User: What is the target, and where does the binder sit?

Expert: It is a global nitrogen transcriptional regulator from Compsopogonales, possibly just one domain. The binder, a nanobody, sits against several strands and nearby loops. All structures and outcomes here are computed, and none has been checked by experiment.

User: Here are the sequences, numbered sequentially along each chain.

Target: MYYNHFSLPVDWSVLVHDLNCMSETIVINKGDIILLNNSSLVYINLQGIVAISKRYLSNKFITLYLLTSANCIFFIDNKVNYYLEGKALTSSKLLVVTFKDFINLRTHYQNILGFELNSLMVKLNYIELFANMLYHKNIRNRLINFFLIMCKNFGLIYSSGIMIDFSISHLDIATIIGASRIMVTRILNELKKNL

Starting nanobody: QVQLVESGGGLVQAGGSLRLSCAASERIDSLSVMGWFRQAPGKEREFVAAITSGSDKTDYADSVKGRFTISRDNNKNTISLQMNSLKPEDTAVYYCAANLVLFGSYGPDKFRHWGQGTQVTVSS

Predicted starting complex, target first:
């Protein structure tokens, strides 16, 4: 059996129907936030890009990775000090299934384990990339590194260069790189002037 | 797929109390959020109160804070809304609502599952 590295291996709508799973398909608009603090659920991203962040009760905040299409997230409830939240960077569609029903899906469809492992690998790669980005003390260097990550993962090659086919707000960029929106806007304007 | 049934509405004099109850067809620990909305004649549905699964965090509309209390009973698979110090302005149809996913806000568009509603009338 072969796994596609970033592809969805199954038709989820057929599988959840066949096993009568308790599930919902939700659409989250760009900028919408979902709170990922229910360990009884599994979130499967069918379409779009969702930034997954850890928010502490102290209101400290760190973006860990991007949940992309054909990937899922489990939340293991460690509810005392923090919770996870997802912010849609693009219009996104999620399939939400109870954890108990997801385990049942796994026992009936073994290629789902490959999907889970691939989702974990993608998550670890993003966490590593974002850790490397945040190691830079200079906010300008963090911003440049962020764009390199985005171009590598979402860039489309054109004769004029590489283009990312969705827009991301200055506030979302600032949140991801741990900077103020005003500083991000200033640096972006400086970069535009040098072109 | 999730059925919600409200009970406990009725007629009460201003300053009185009522307790609403909502029973769910699925285990409420699987629903990330449950809550209450209300709709007065000619007005849009408005948020009243919510309770989250796991943490039992509660949130209230400013107009009902200190007077209304939402609670959960996992054994009976219900949520309740204790309404004290009722005012004529509280007159509305009260709806139980739930969602599998918790959003960062409590608009009616953030809830997939709804009860049929129960009338609460507060006479002056």

Call the best design so far the template. What does V101P do in CDR3, where the valine rests against target I26, I34, Y43 and V96?

Expert: It is predicted to destabilize the complex greatly, and no reliable pose emerges. Proline probably distorts the loop at this hydrophobic patch.

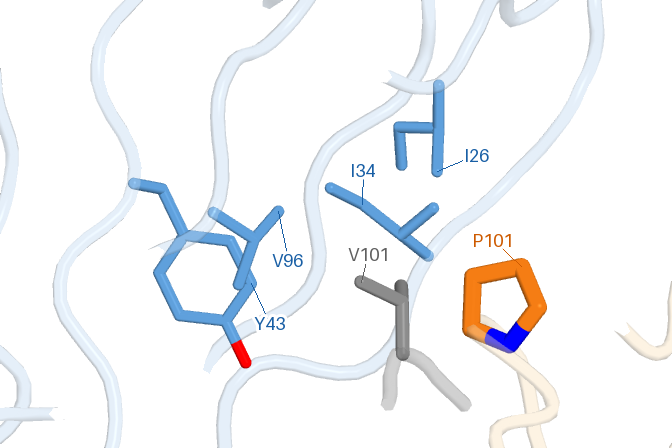
V101P is overlaid on the earlier pose near I26, I34, Y43 and V96, with the old side chain gray, the new orange and target residues blue. Throughout, dashed lines are the polar contacts of just the one model drawn; the text counts only contacts that most of the models share.

User: What about L100V+F103L+R112W? L100 touches target S23, E24, L41 and V96, F103 touches I28 and I34, and R112 contacts E24 and hydrogen-bonds to T25's backbone.

Expert: This ranks far worse, with placement too uncertain to read contacts or blame one edit.

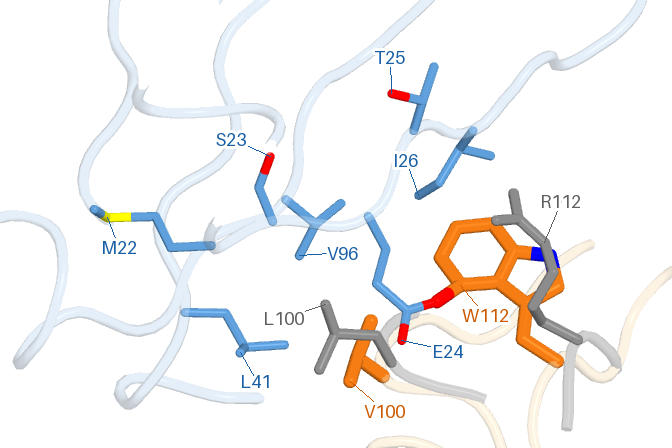
L100V and R112W are shown near target E24, T25, L41 and V96.

User: And S30I in CDR1, where serine touches target M22?

Expert: Predicted affinity rises, making this the template. I30 keeps M22 and adds S40, while the backbones of binder D29 and I30 hydrogen-bond to target N38. The larger hydrophobic side chain may settle CDR1 against these loops.

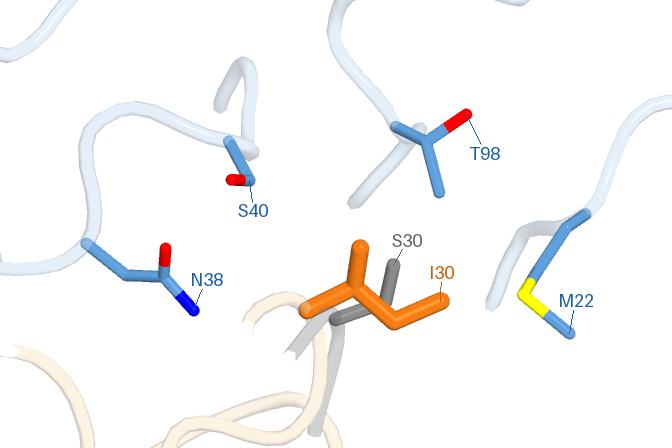
S30I is shown with target M22, N38, S40 and T98.

User: How does L102V+F103R fare? L102 packs against target L35 and pairs with its backbone, while F103 touches I34.

Expert: It ranks worse. R103 gains a salt bridge to target E24 and touches I26, but the backbone bonds from binder 102 to L35 and G104 to I33 disappear. The new charge pair apparently cannot replace that strand-like pairing.

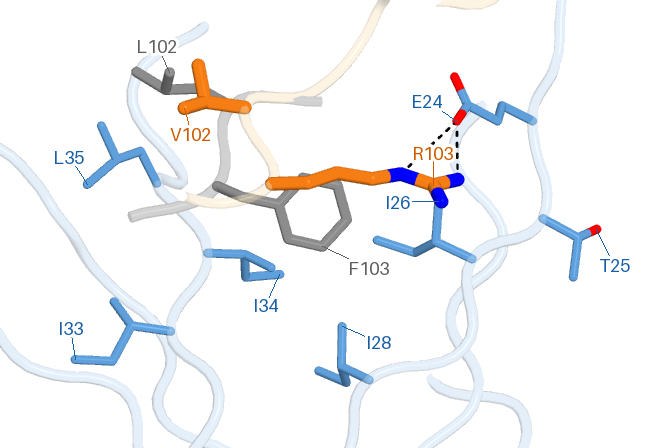
L102V and F103R are shown near target E24, I26, I34 and L35.

User: Take S53T+L102N+G104L. S53 in CDR2 grazes target N38, L102 pairs with L35, and G104 bonds to I33's backbone.

Expert: The combination is predicted to be beneficial and becomes the template. T53 and N102 preserve the old contacts, while L104 trades the I33 bond for packing against L35. That hydrophobic contact may help, though no edit is isolated.

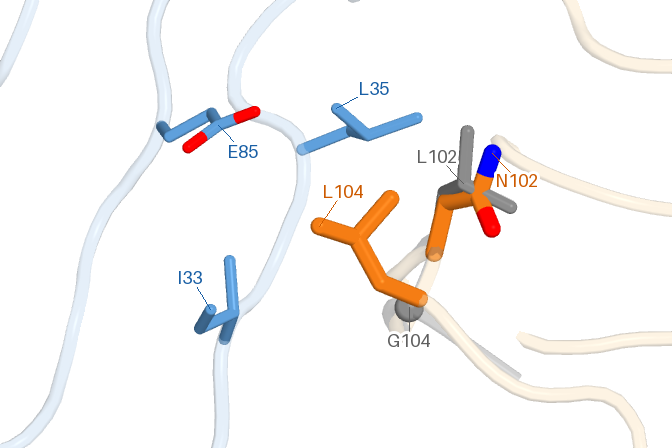
L102N and G104L are shown with target I33, L35 and E85.

User: What about L100R alone? The leucine now touches target M22, E24 and V96.

Expert: It is predicted to be neutral, so the template stays. R100 keeps V96 and forms a salt bridge with E24, but leaves M22, and binder V101 loses V96. Gains and losses may cancel.

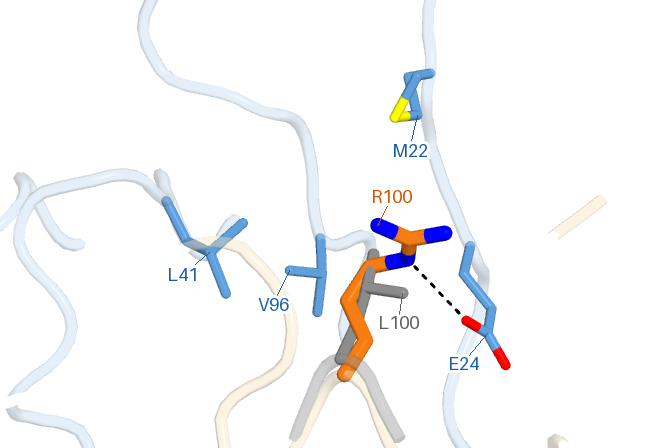
L100R is shown with target M22, E24, L41 and V96.

User: And D29E+N102E+R112P? D29's backbone bonds to target N38, N102 pairs with L35, and R112 has a salt bridge to E24 and a bond to T25.

Expert: The ranking barely moves, and the template stands. E29 only brushes the target and P112 loses both polar links, but E102 still pairs with L35. Added packing by binder F103 and H113 may compensate.

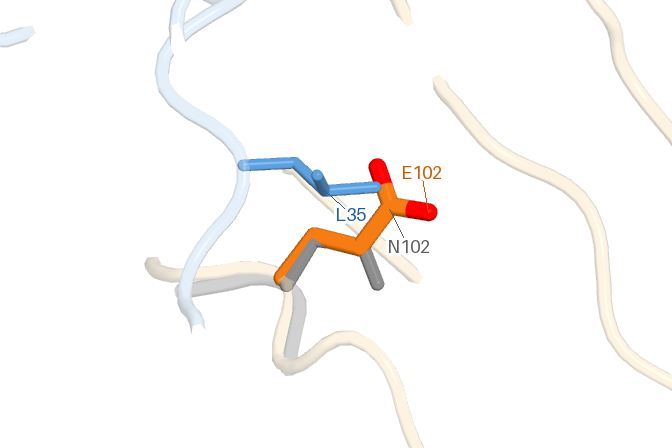
N102E is shown beside target L35.

User: Suppose the trial is D29E+L104G+R112P, with L104 starting against target L35?

Expert: Predicted affinity falls sharply. E29 and G104 only skim the target, and P112 has no lasting contact. Since the other two edits were tolerated alongside N102E, losing the leucine's packing plausibly matters in this setting.

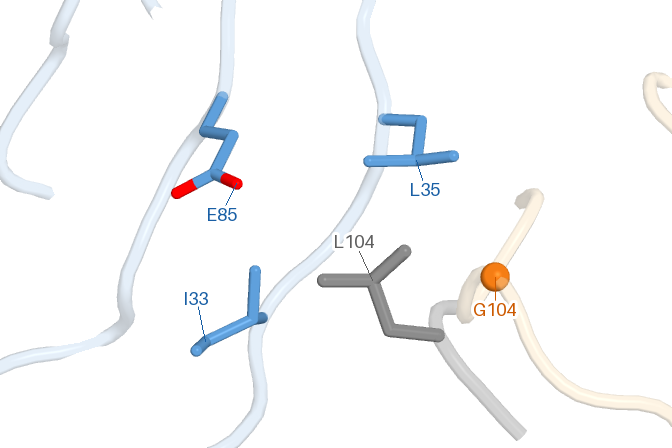
L104G is shown with target I33, L35 and E85.

User: What of T52I+N99S+R112P? T52 has no stable contact, N99 grazes target E24, and R112 holds E24 and T25.

Expert: This is predicted to be deleterious. I52 and S99 add nothing, and P112 merely touches E24. Binder L100 gains contacts, but CDR1 loses a bond to target N38 and its contact with T98. Those losses, with the arginine's, may explain the drop.

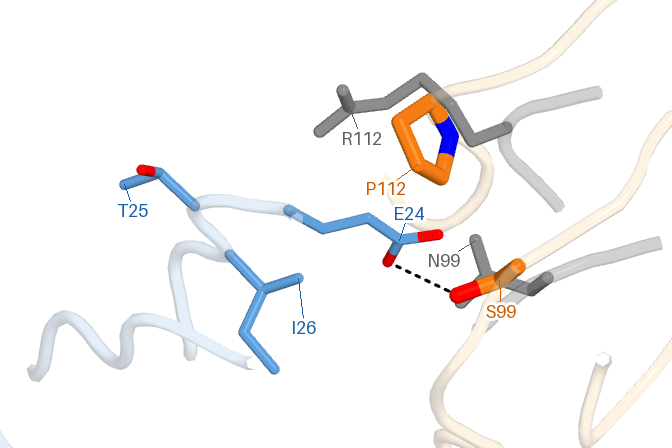
N99S and R112P are shown with target E24, T25 and I26.

User: And T53L+L104M+R112S, where the old residues meet target N38, L35, and E24 with T25, respectively?

Expert: Predicted affinity holds level, leaving the template unchanged. L53's backbone bonds to N38, M104 keeps L35, and S112 lets go. The pose shifts, bringing binder R27 onto target M22, which may offset the losses.

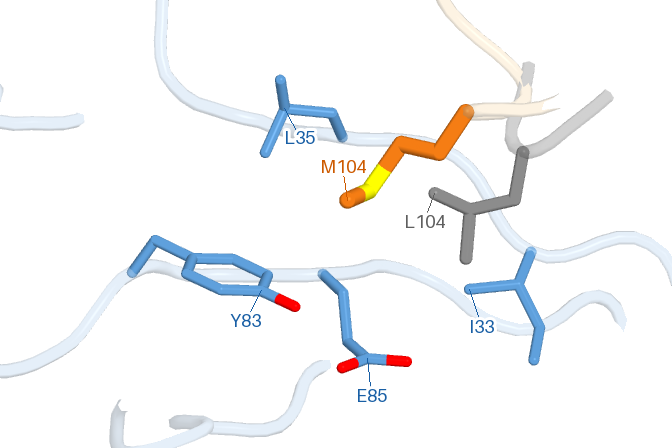
L104M is shown with target I33, L35, Y83 and E85.

User: How about T53R+N102Q+L104S? T53 brushes target N38, while N102 and L104 both lie against L35.

Expert: These edits are predicted to stabilize the complex and are carried forward. R53 makes no persistent contact, Q102 keeps the L35 pairing and hydrogen-bonds to N37, and S104 restores the backbone bond to I33. Binder F103 also gains target I28 and D32. Fuller pairing along the strand is a plausible reason.

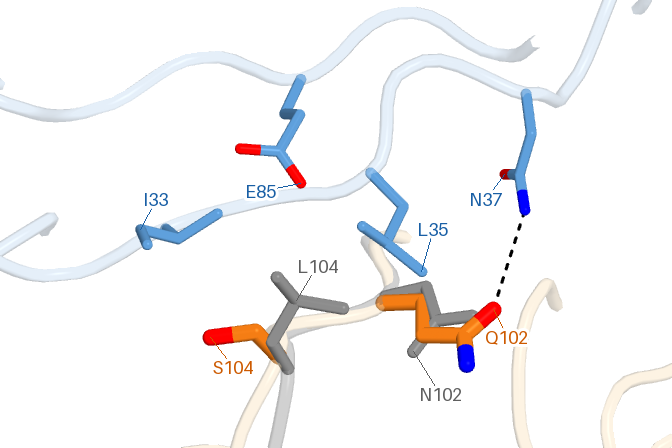
N102Q and L104S are shown with target I33, L35 and N37.

User: What does I30Y+L100F+F103L do? I30's backbone bonds to target N38, L100 touches E24 and V96, and F103 covers I26, I28, D32 and I34.

Expert: It ranks much worse. Y30 adds S40 and T98, and F100 spreads to M22, S23 and L41, but L103 keeps only I34. Binder V101 loses target Y43, and K110 loses its salt bridge to D32. Extra packing elsewhere seems unable to cover these losses.

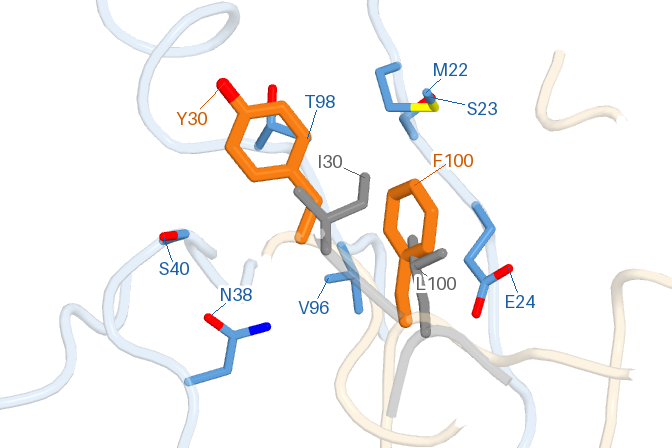
I30Y and L100F are shown near target M22, E24, S40, V96 and T98.

User: And N99V+Q102L+S104L? N99 grazes target E24 and I26, Q102 bonds to L35 and N37, and S104 to I33.

Expert: The predicted effect is strongly deleterious, with no trustworthy pose. Leucine appeared at both 102 and 104 in earlier templates, so N99V or the combination may be responsible.

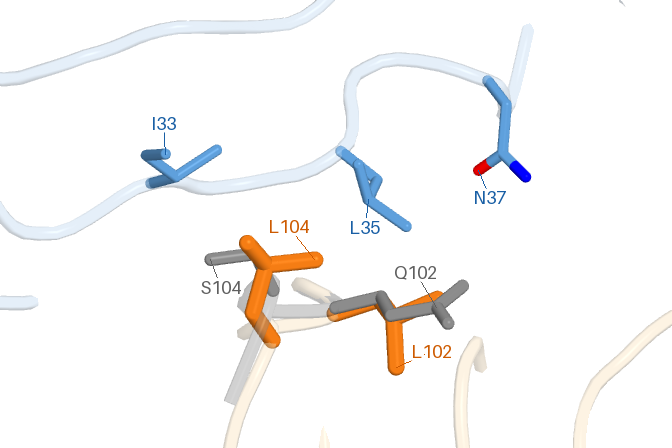
Q102L and S104L are shown with target I33, L35 and N37.

User: What about R27Y+F103L? R27 in CDR1 rests on target M22, and F103 spans I26, I28, D32 and I34.

Expert: Predicted affinity drops steeply. Y27 comes away from the target, and L103 again retains just I34. Leucine probably cannot cover the patch as the flat ring does, though R27Y may contribute.

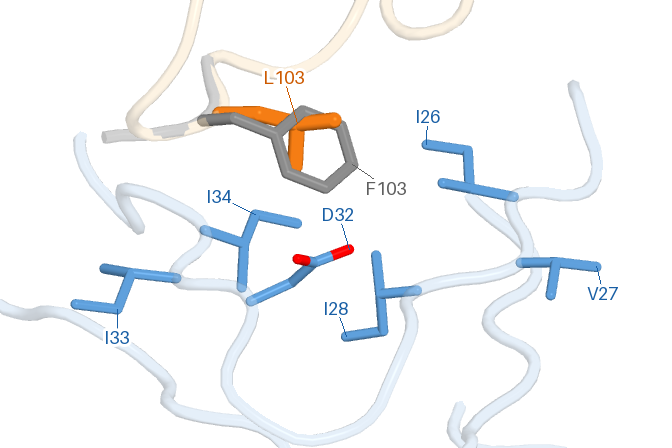
F103L is shown with target I26, I28, D32 and I34.

User: And I30Y+L100R? I30 has its backbone bond to target N38, and L100 touches E24 and V96.

Expert: The pair ranks better and becomes the template. Y30 lies against M22, S40 and T98, and binder D29 takes over the N38 bond. R100 packs against L41 and V96 while forming a salt bridge with E24. L100R was neutral on an earlier template, so tyrosine may drive the gain, but the backgrounds differ.

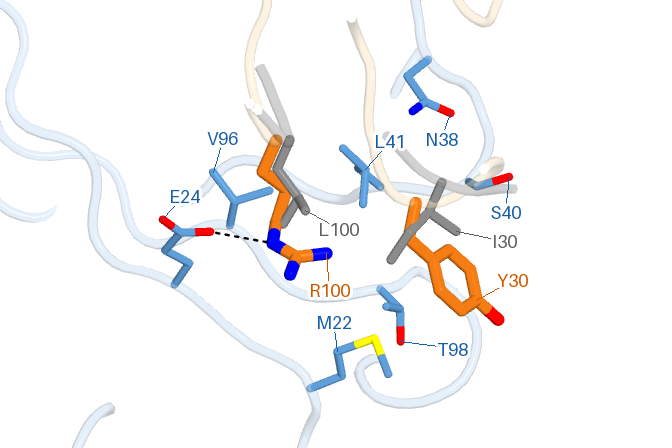
I30Y and L100R are shown with target M22, E24, S40, L41, V96 and T98.

User: Which design is best overall?

Expert: This latest template, which ranks far better than the start and has a confidently modeled interface. It carries S30Y+S53R+L100R+L102Q+G104S.

Final nanobody: QVQLVESGGGLVQAGGSLRLSCAASERIDYLSVMGWFRQAPGKEREFVAAITRGSDKTDYADSVKGRFTISRDNNKNTISLQMNSLKPEDTAVYYCAANRVQFSSYGPDKFRHWGQGTQVTVSS

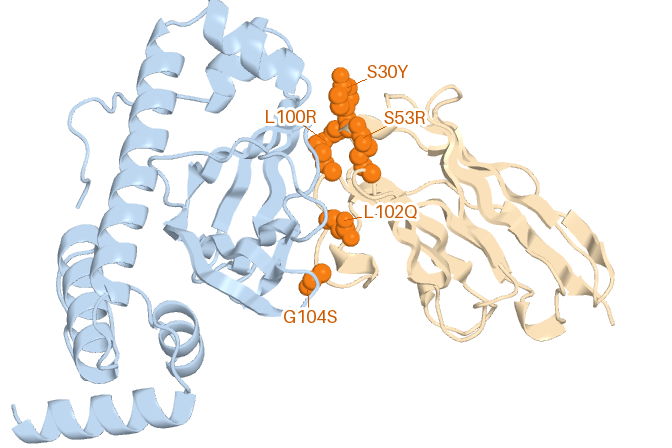
The final complex shows the target in pale blue and the binder in pale orange, with changed side chains as orange spheres.

User: What does this target want from a binder?

Expert: The predictions favor a CDR3 that pairs with the target's backbone at I33 and L35. Binder 102 accepts several side chains, with glutamine also reaching N37, while 104 can offer serine for pairing or leucine for packing. V101 and the aromatic F103 cover the hydrophobic patch around target I34.

They also favor a large hydrophobic or aromatic residue at binder 30, near target M22 and S40, and positive charges facing target E24 and D32. R100, R112 and K110 supply these, although R112 is sometimes dispensable.

Avoid proline at 101 and edits that break the backbone pairing. Be wary of replacing F103: every trial that does so ranks worse, though none changes it alone.